The target is a C1q domain-containing protein from the mussel Mytilus, and the sequence here may be just one domain of it.

Target sequence: MSQTIGRALENQNLMVNSTLEEIIERNIHVGFTAFGRSSGHRQPAHILKFPDIKSSFGLTGLLKFTSSGEFTCERSGIYLISVTVMACAESTDATYDIYKNNISLMQYYITQSGCNSGSGTLFIRLTVNDTVYVKTHSSIYYVYYNWSSNSILKIA

The site combines strands and loops, with aromatic patches bordered by polar and charged residues. Facing it is a 64-residue minibinder with a long N-terminal loop and two helices. All the complexes below are computer models, so the binding outcomes are predicted rather than measured.

Starting binder: LPFNPFPPETDDPDADPNDPEYLAGFALYLERLIARAEKSGKDPDSPGMKQARFFLADTRRKLQ

This is the structural model for those sequences.
Amino acid sequence: MSQTIGRALENQNLMVNSTLEEIIERNIHVGFTAFGRSSGHRQPAHILKFPDIKSSFGLTGLLKFTSSGEFTCERSGIYLISVTVMACAESTDATYDIYKNNISLMQYYITQSGCNSGSGTLFIRLTVNDTVYVKTHSSIYYVYYNWSSNSILKIA
Amino acid sequence: LPFNPFPPETDDPDADPNDPEYLAGFALYLERLIARAEKSGKDPDSPGMKQARFFLADTRRKLQ
Repeated sequence: MSQTIGRALENQNLMVNSTLEEIIERNIHVGFTAFGRSSGHRQPAHILKFPDIKSSFGLTGLLKFTSSGEFTCERSGIYLISVTVMACAESTDATYDIYKNNISLMQYYITQSGCNSGSGTLFIRLTVNDTVYVKTHSSIYYVYYNWSSNSILKIA
Repeated sequence: LPFNPFPPETDDPDADPNDPEYLAGFALYLERLIARAEKSGKDPDSPGMKQARFFLADTRRKLQ
């Protein structure tokens, strides 16, 4: 009887600790806003980079993001992802995708001719080591600095 | 391609967006884009073409 009670108390303590960890994790907010830096042609299936970090909070791996264009999730949760790509095109549709773990979540339109911006926003659940990145679907002429941005924020 | 926009494609995090080589390459690209659109009869007042002309004017000012 006492051995059964001791196990029940131990299981309750494990559950309380797990609940506290979940509450703490939901209240940790991390994120960044980053801009593009250099203009030029990008081939289809090219990972766009946003190396100009304008603000960031609570992240340790942003050097990897600035070099590869890939955000690696450090804390599990629900993320808001917002992307704007300014690009130019000649007589072909300029488009890009937002990817998670090599899977296109959504494709976005920029322009058919001339220059314009295309913006996309979505909420997704990420777990630690999930990757998120912006990838050209078509060829584009990517327009520099402060015209193209990527913001990623853990909201829960 | 015999035409290769200048500057080369790069994602250098330390790139200067006002580098004359980048600006000259962008201006040349925009000039050709606008000329080809006009030759094909595209609307010169479309939002995309207005934006392209804005970028060309802005880029030319920075090259002065």

At the outset, the binder's loop runs past target R37, S38, R42, H46 and K49. Helix 1 sets F26 and Y29 against a target patch that includes C88, Y141, V143 and Y144, while helix 2 lies over target M86, C115 and W147. Each variant is built from the best design so far, the incumbent, and every change is in the binder.

## Variant 1: Y22Q, Q51R, K62S

With Y22Q, Q51R and K62S, the modelled complex seems about as tightly bound. In helix 2, R51 keeps the contact Q51 has with target C115, but trades target M86 for packing and a hydrogen bond with N116. Position 22 stays peripheral, and S62 gives up a faint contact with target Y144. These small shifts may cancel out. The starting design remains the incumbent.

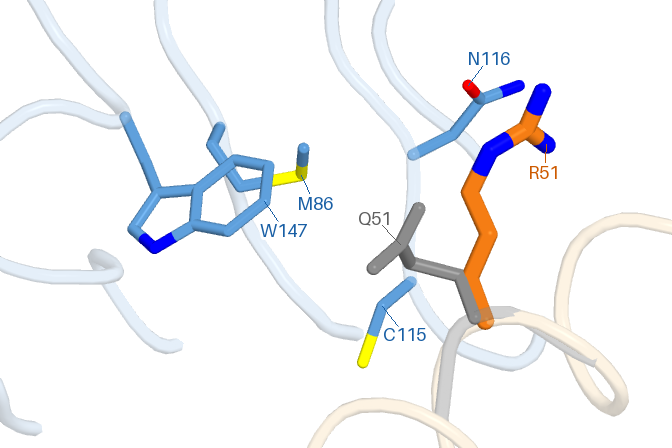
Q51R, with the old side chain in gray, the new one in orange, and target M86, C115, N116 and W147 in blue. Dashes in these pictures mark polar contacts in a single prediction; the description keeps to bonds found in a majority of the models.

## Variant 2: Y22V, Q51A, K62R

Following Y22V, Q51A and K62R, the complex shows greatly improved predicted binding. Where K62 only grazes target Y144, R62 lies against both Y144 and Y145, plausibly because its flat guanidinium group suits aromatic rings. A51 still meets target C115, V22 hardly reaches the target, and binder N18 gains a hydrogen bond to target Y145. No single change can take the credit, and all three carry forward.

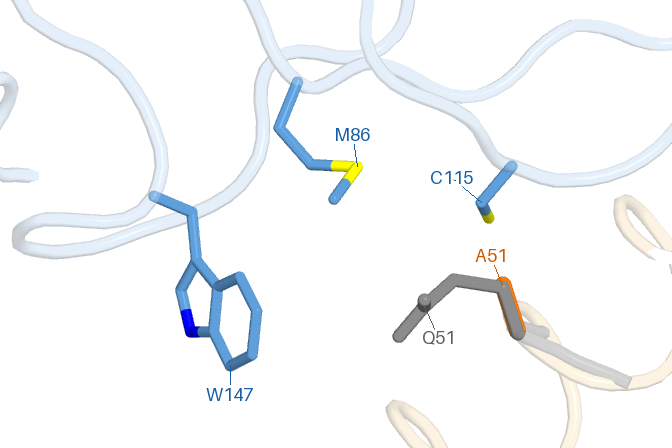
Q51A beside target M86, C115 and W147.

## Variant 3: F6M, Y29F

If we introduce F6M and Y29F, predicted binding holds roughly steady. In helix 1, F29 keeps the tyrosine's contacts with target C88 and Y141 and adds E90, suggesting that the hydroxyl is dispensable. Loop position 6 goes from no lasting contact to brushing target H41. Neither change is kept.

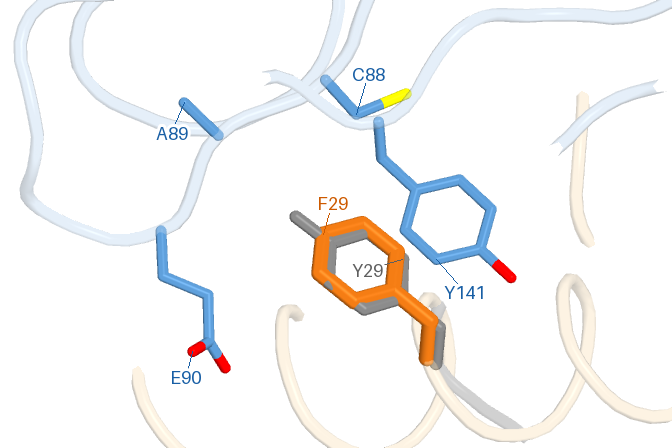
Y29F with target C88, A89, E90 and Y141.

## Variant 4: F6D, D11Q

The computed binding call for F6D and D11Q is a loss. In the loop, D11 forms a salt bridge with target R42, hydrogen-bonds to H46 and rests on K49, whereas neutral Q11 only skims target S39, G40 and R42. D6 finds a hydrogen bond to target S139, apparently too little to compensate. The incumbent stays.

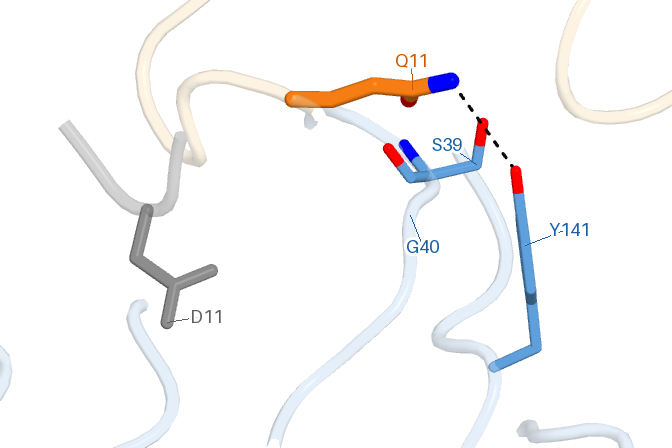
D11Q near target S39, G40 and Y141, with the old binder laid onto the new pose.

## Variant 5: F26E, D58A

Against the incumbent, the F26E and D58A variant loses heavily on predicted affinity. It has no reliable bound arrangement, so only the old contacts can guide us. F26 sits among target S39, C88, Y141, V143 and Y144, where a carboxylate would probably be costly to bury. D58A also removes the helix 2 side chain that hydrogen-bonds to target Y144. Both are dropped.

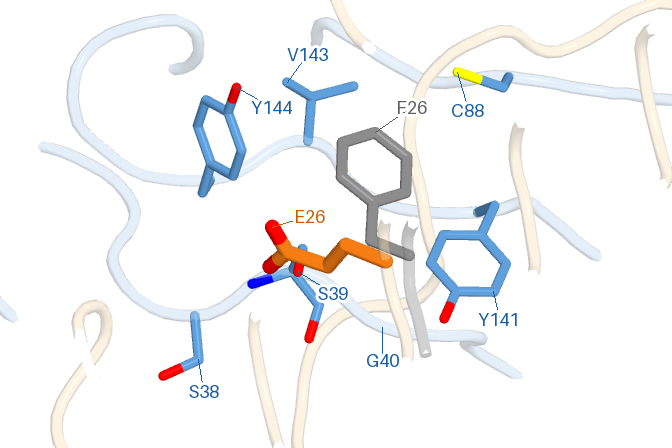
F26E laid onto the earlier design's pose, among target S39, C88, Y141, V143 and Y144.

## Variant 6: A15D, K42Q

Here the changes are A15D and K42Q, and the result is predicted to bind far more loosely than the incumbent. Between the helices, binder K42 hydrogen-bonds to target S91 and S113, while Q42 keeps only the S113 bond. D15 gains a backbone hydrogen bond to target R37, but binder D11 loses its packing and cedes the salt bridge with target R42 to binder D12. Extra charge may be rearranging an already acidic loop. The incumbent stands.

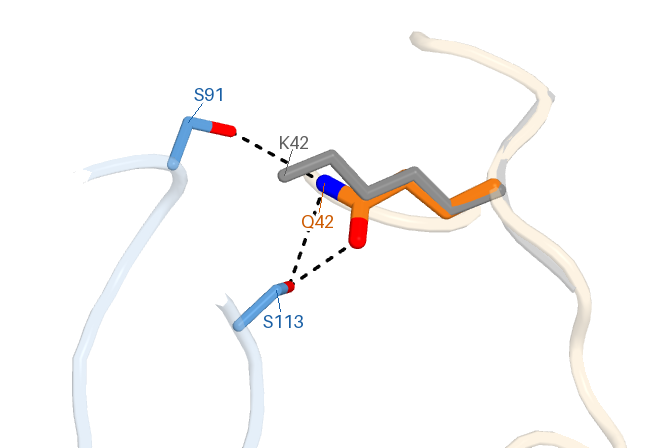
K42Q next to target S91 and S113.

## Variant 7: F26I, L30S

With F26I and L30S, the modelled complex seems much more loosely bound. I26 touches target S39, Y144 and Y145 but lacks the ring's contacts with C88, Y141 and V143. S30 replaces a marginal leucine and hydrogen-bonds to target Y144, while binder P17, N18 and L23 lose contacts. A branched aliphatic side chain may be unable to span this patch. Neither change survives.

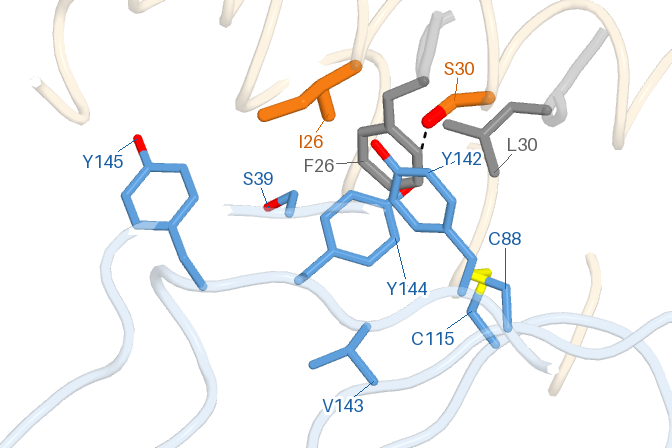
F26I and L30S amid target S39, C88, C115, V143, Y144 and Y145.

## Variant 8: F6L, N18F

Following F6L and N18F, predicted binding is essentially unchanged. Loop position 18 swaps its hydrogen bond to target Y145 for packing against Y144 and Y145, but binder T59 and R62 each lose a contact with that tyrosine pair, which looks like an even trade. L6 scarcely meets the target. The incumbent is retained.

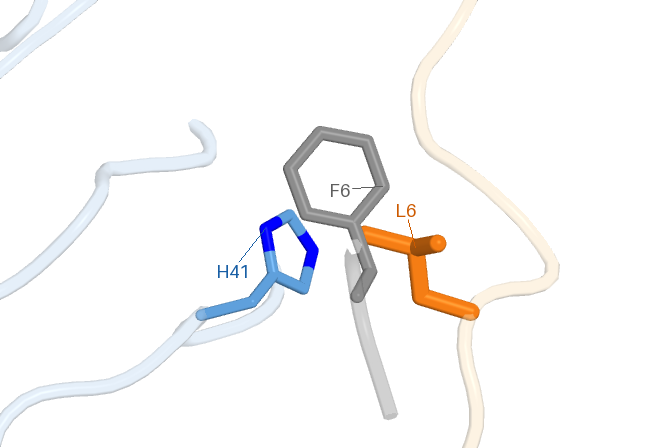
F6L near target H41, with the old binder laid onto the new pose.

## Variant 9: E9K, D11N

If we introduce E9K and D11N, we see tighter predicted binding. N11 gives up the salt bridge with target R42, instead nestling against target H41 and hydrogen-bonding to its backbone. Position 9 goes from faint contacts to no steady one. Elsewhere, binder D14 pairs with target K49, and binder A15 and T59 gain backbone hydrogen bonds to target S38 and Y144 respectively. The less acidic loop may seat better, though neither change is tested alone. Both join the incumbent.

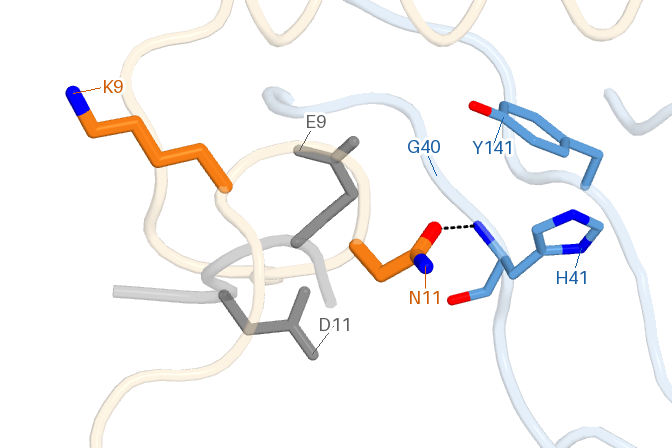
D11N and E9K with target G40, H41 and Y141, the old binder laid onto the new pose.

## Variant 10: A15G, K42I, A52S

For A15G, K42I and A52S, the predicted binding call is a loss. G15 preserves the backbone hydrogen bond to target S38 but may loosen the loop, and I42 cannot make the lysine's hydrogen bond to target S91. S52 adds one to the backbone of target C115, while binder D14 switches its salt bridge from target K49 to R42. The cause could lie with any of the three, and none is kept.

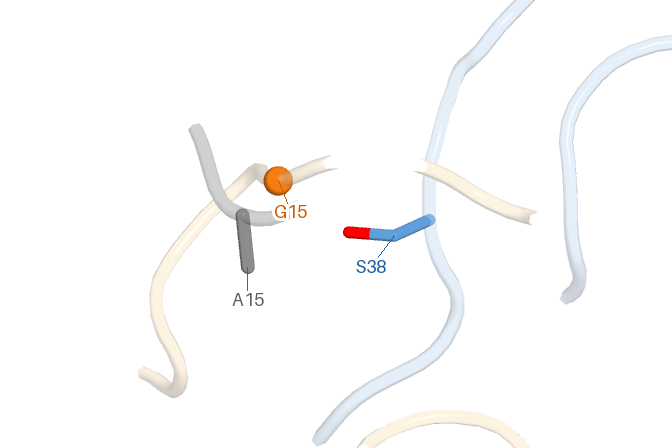
A15G beside target S38.

## Variant 11: T10R, A51Q

Against the incumbent, the T10R and A51Q variant loses by a wide margin on computed affinity. R10, like the threonine, only skirts the target, and Q51 actually regains target M86, so the local contacts don't explain it. Farther off, binder P17 and N18 lose hydrogen bonds to target Y145, and L23 leaves target Y144, perhaps because a larger side chain shifts the binder. The incumbent holds.

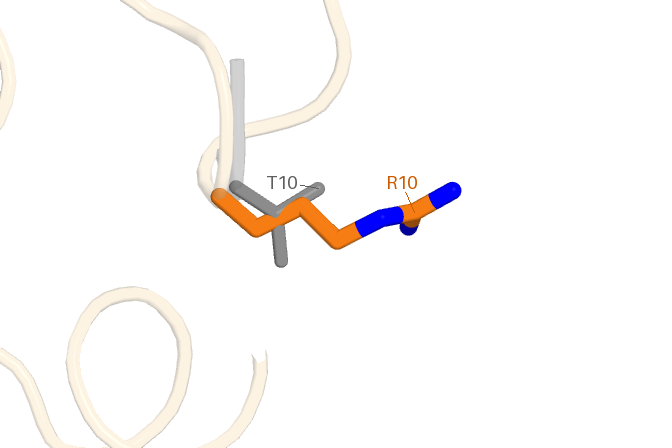
T10R, with no target residue close enough to be drawn.

## Variant 12: F26L, L30I, R36F

This time we evaluate F26L, L30I and R36F, and expect a far looser binder, with no dependable model of how it docks. In helix 1, leucine offers less surface than F26 to the patch around target Y141, and F36 cannot replace the arginine's salt bridge with target E90. L30 has little contact to lose, though β-branched isoleucine suits a helix less well. All are discarded.

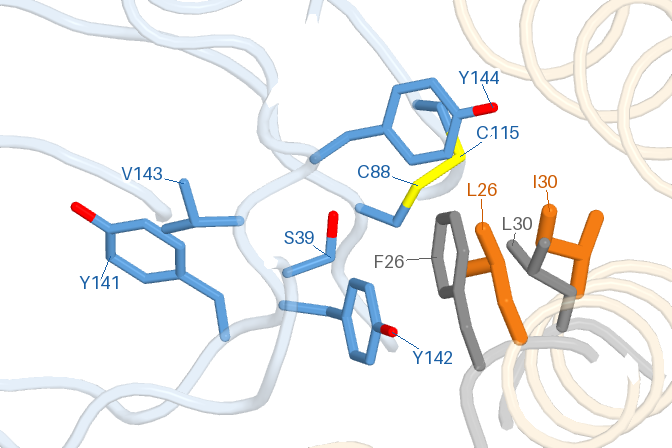
F26L and L30I with target S39, C88, C115, Y141, V143 and Y144.

## Variant 13: D14R, R36L

With D14R and R36L, the complex seems far more loosely bound in the prediction, and its geometry is uncertain. The original residues both form salt bridges, D14 with target K49 and R36 with target E90. R14 would bring like charges together and L36 would leave the glutamate without its partner, so lost charge pairing is a reasonable explanation. The incumbent stays.

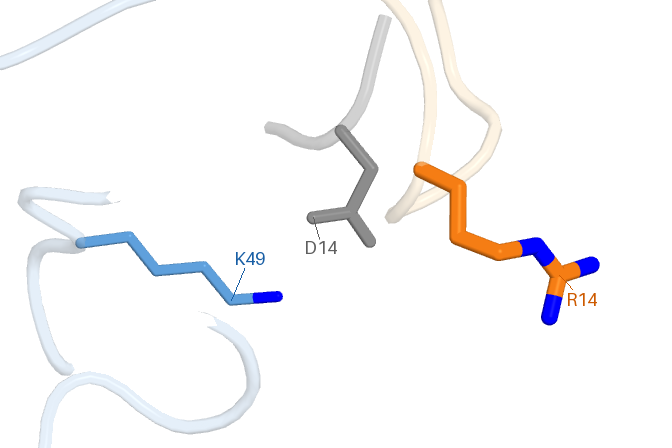
D14R laid onto the earlier design's pose, near target K49.

## Variant 14: F26Y, L33W

Following F26Y and L33W, predicted binding is severely impaired, and the binder cannot be placed with confidence. F26 is already closely surrounded, possibly leaving no room for a hydroxyl. L33 fits against target E90 and G114, where tryptophan could prop helix 1 away from the surface. Either might be responsible, and neither carries forward.

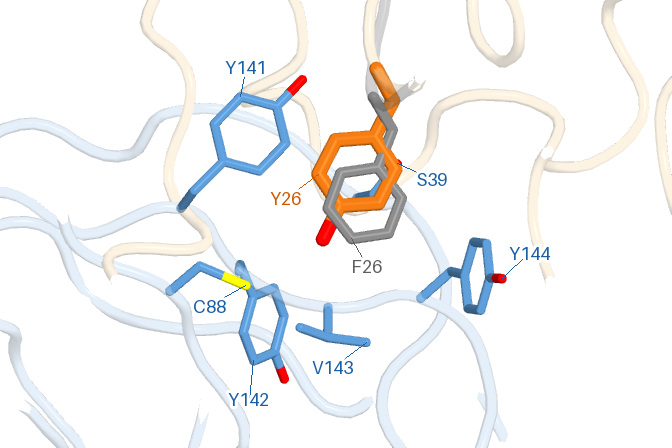
F26Y laid onto the earlier design's pose, among target S39, C88, Y141, V143 and Y144.

## Variant 15: T10A, L23I, G48I

Introducing T10A, L23I and G48I gives much looser predicted binding and no trustworthy pose. Binder G48 brings helix 2 close enough for a backbone-to-backbone hydrogen bond with target C115, an approach isoleucine would probably obstruct. L23I may also disturb packing against target Y144, while T10 has only glancing contacts to give up. The incumbent is unchanged.

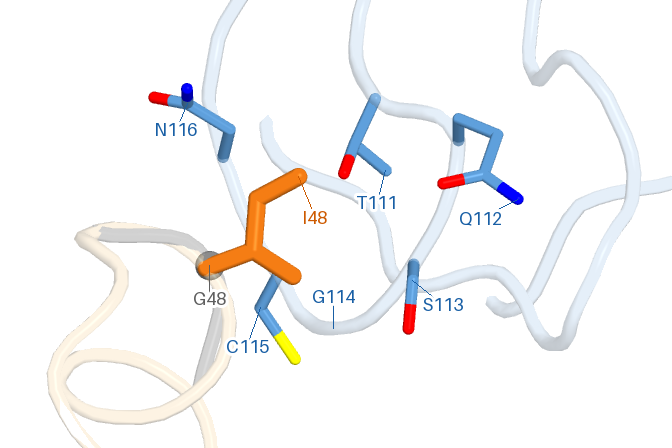
G48I laid onto the earlier design's pose, along target T111 through N116.

## Variant 16: P13H, A52Y

The predicted binding call for P13H and A52Y is a large loss, with the bound arrangement unresolved. A52 lies just off target G114 and C115, so its light contact may reflect a gap too narrow for tyrosine. P13 merely brushes target S38, R42 and H46, but its rigid ring may help shape the loop. Neither change is adopted.

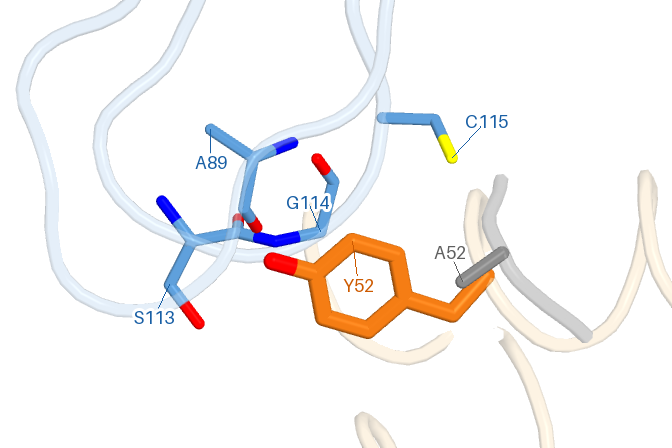
A52Y laid onto the earlier design's pose, by target A89, S113, G114 and C115.

## What the predictions favor

The best design overall is variant 9, which carries E9K, D11N, Y22V, Q51A and K62R. It is predicted to bind far better than the start, and its interface is modelled with confidence.

Final binder: LPFNPFPPKTNDPDADPNDPEVLAGFALYLERLIARAEKSGKDPDSPGMKAARFFLADTRRRLQ

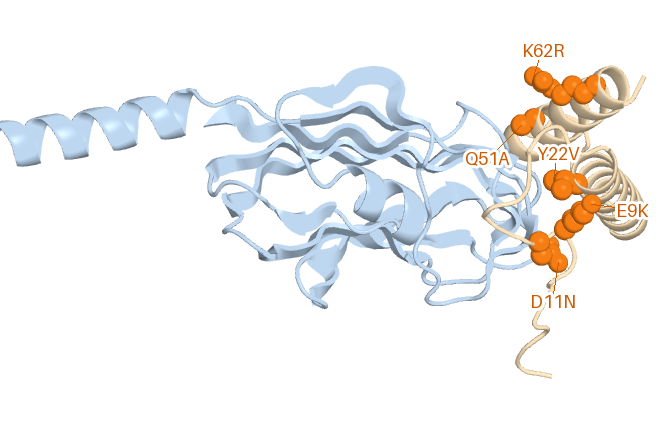
The whole final complex, with the target in pale blue, the binder in pale orange, and side chains that differ from the start as orange spheres.

The predictions favor an aromatic center. Binder F26 and a ring at 29, tyrosine or phenylalanine, cover the patch around target C88 and Y141, while binder F54 and F55, never varied here, cover target W147. Target Y144 and Y145 take a mix of packing and hydrogen bonds from binder P17, N18, L23, D58, T59 and an arginine at 62.

Where helix 2 passes target C115, the models prefer small residues: glycine at 48 and alanine at 51 and 52. Around the rim they favor polar partners, namely binder R36 for target E90, D14 for target K49, K42 for target S91 and N11 for the backbone of target H41.

Every change came with others, so the cautions are inferences. To keep predicted binding high, avoid replacing binder F26, adding bulk at 33, 48, 51 or 52, putting more acidic residues in the loop, or trading the rim's charged partners for hydrophobic ones.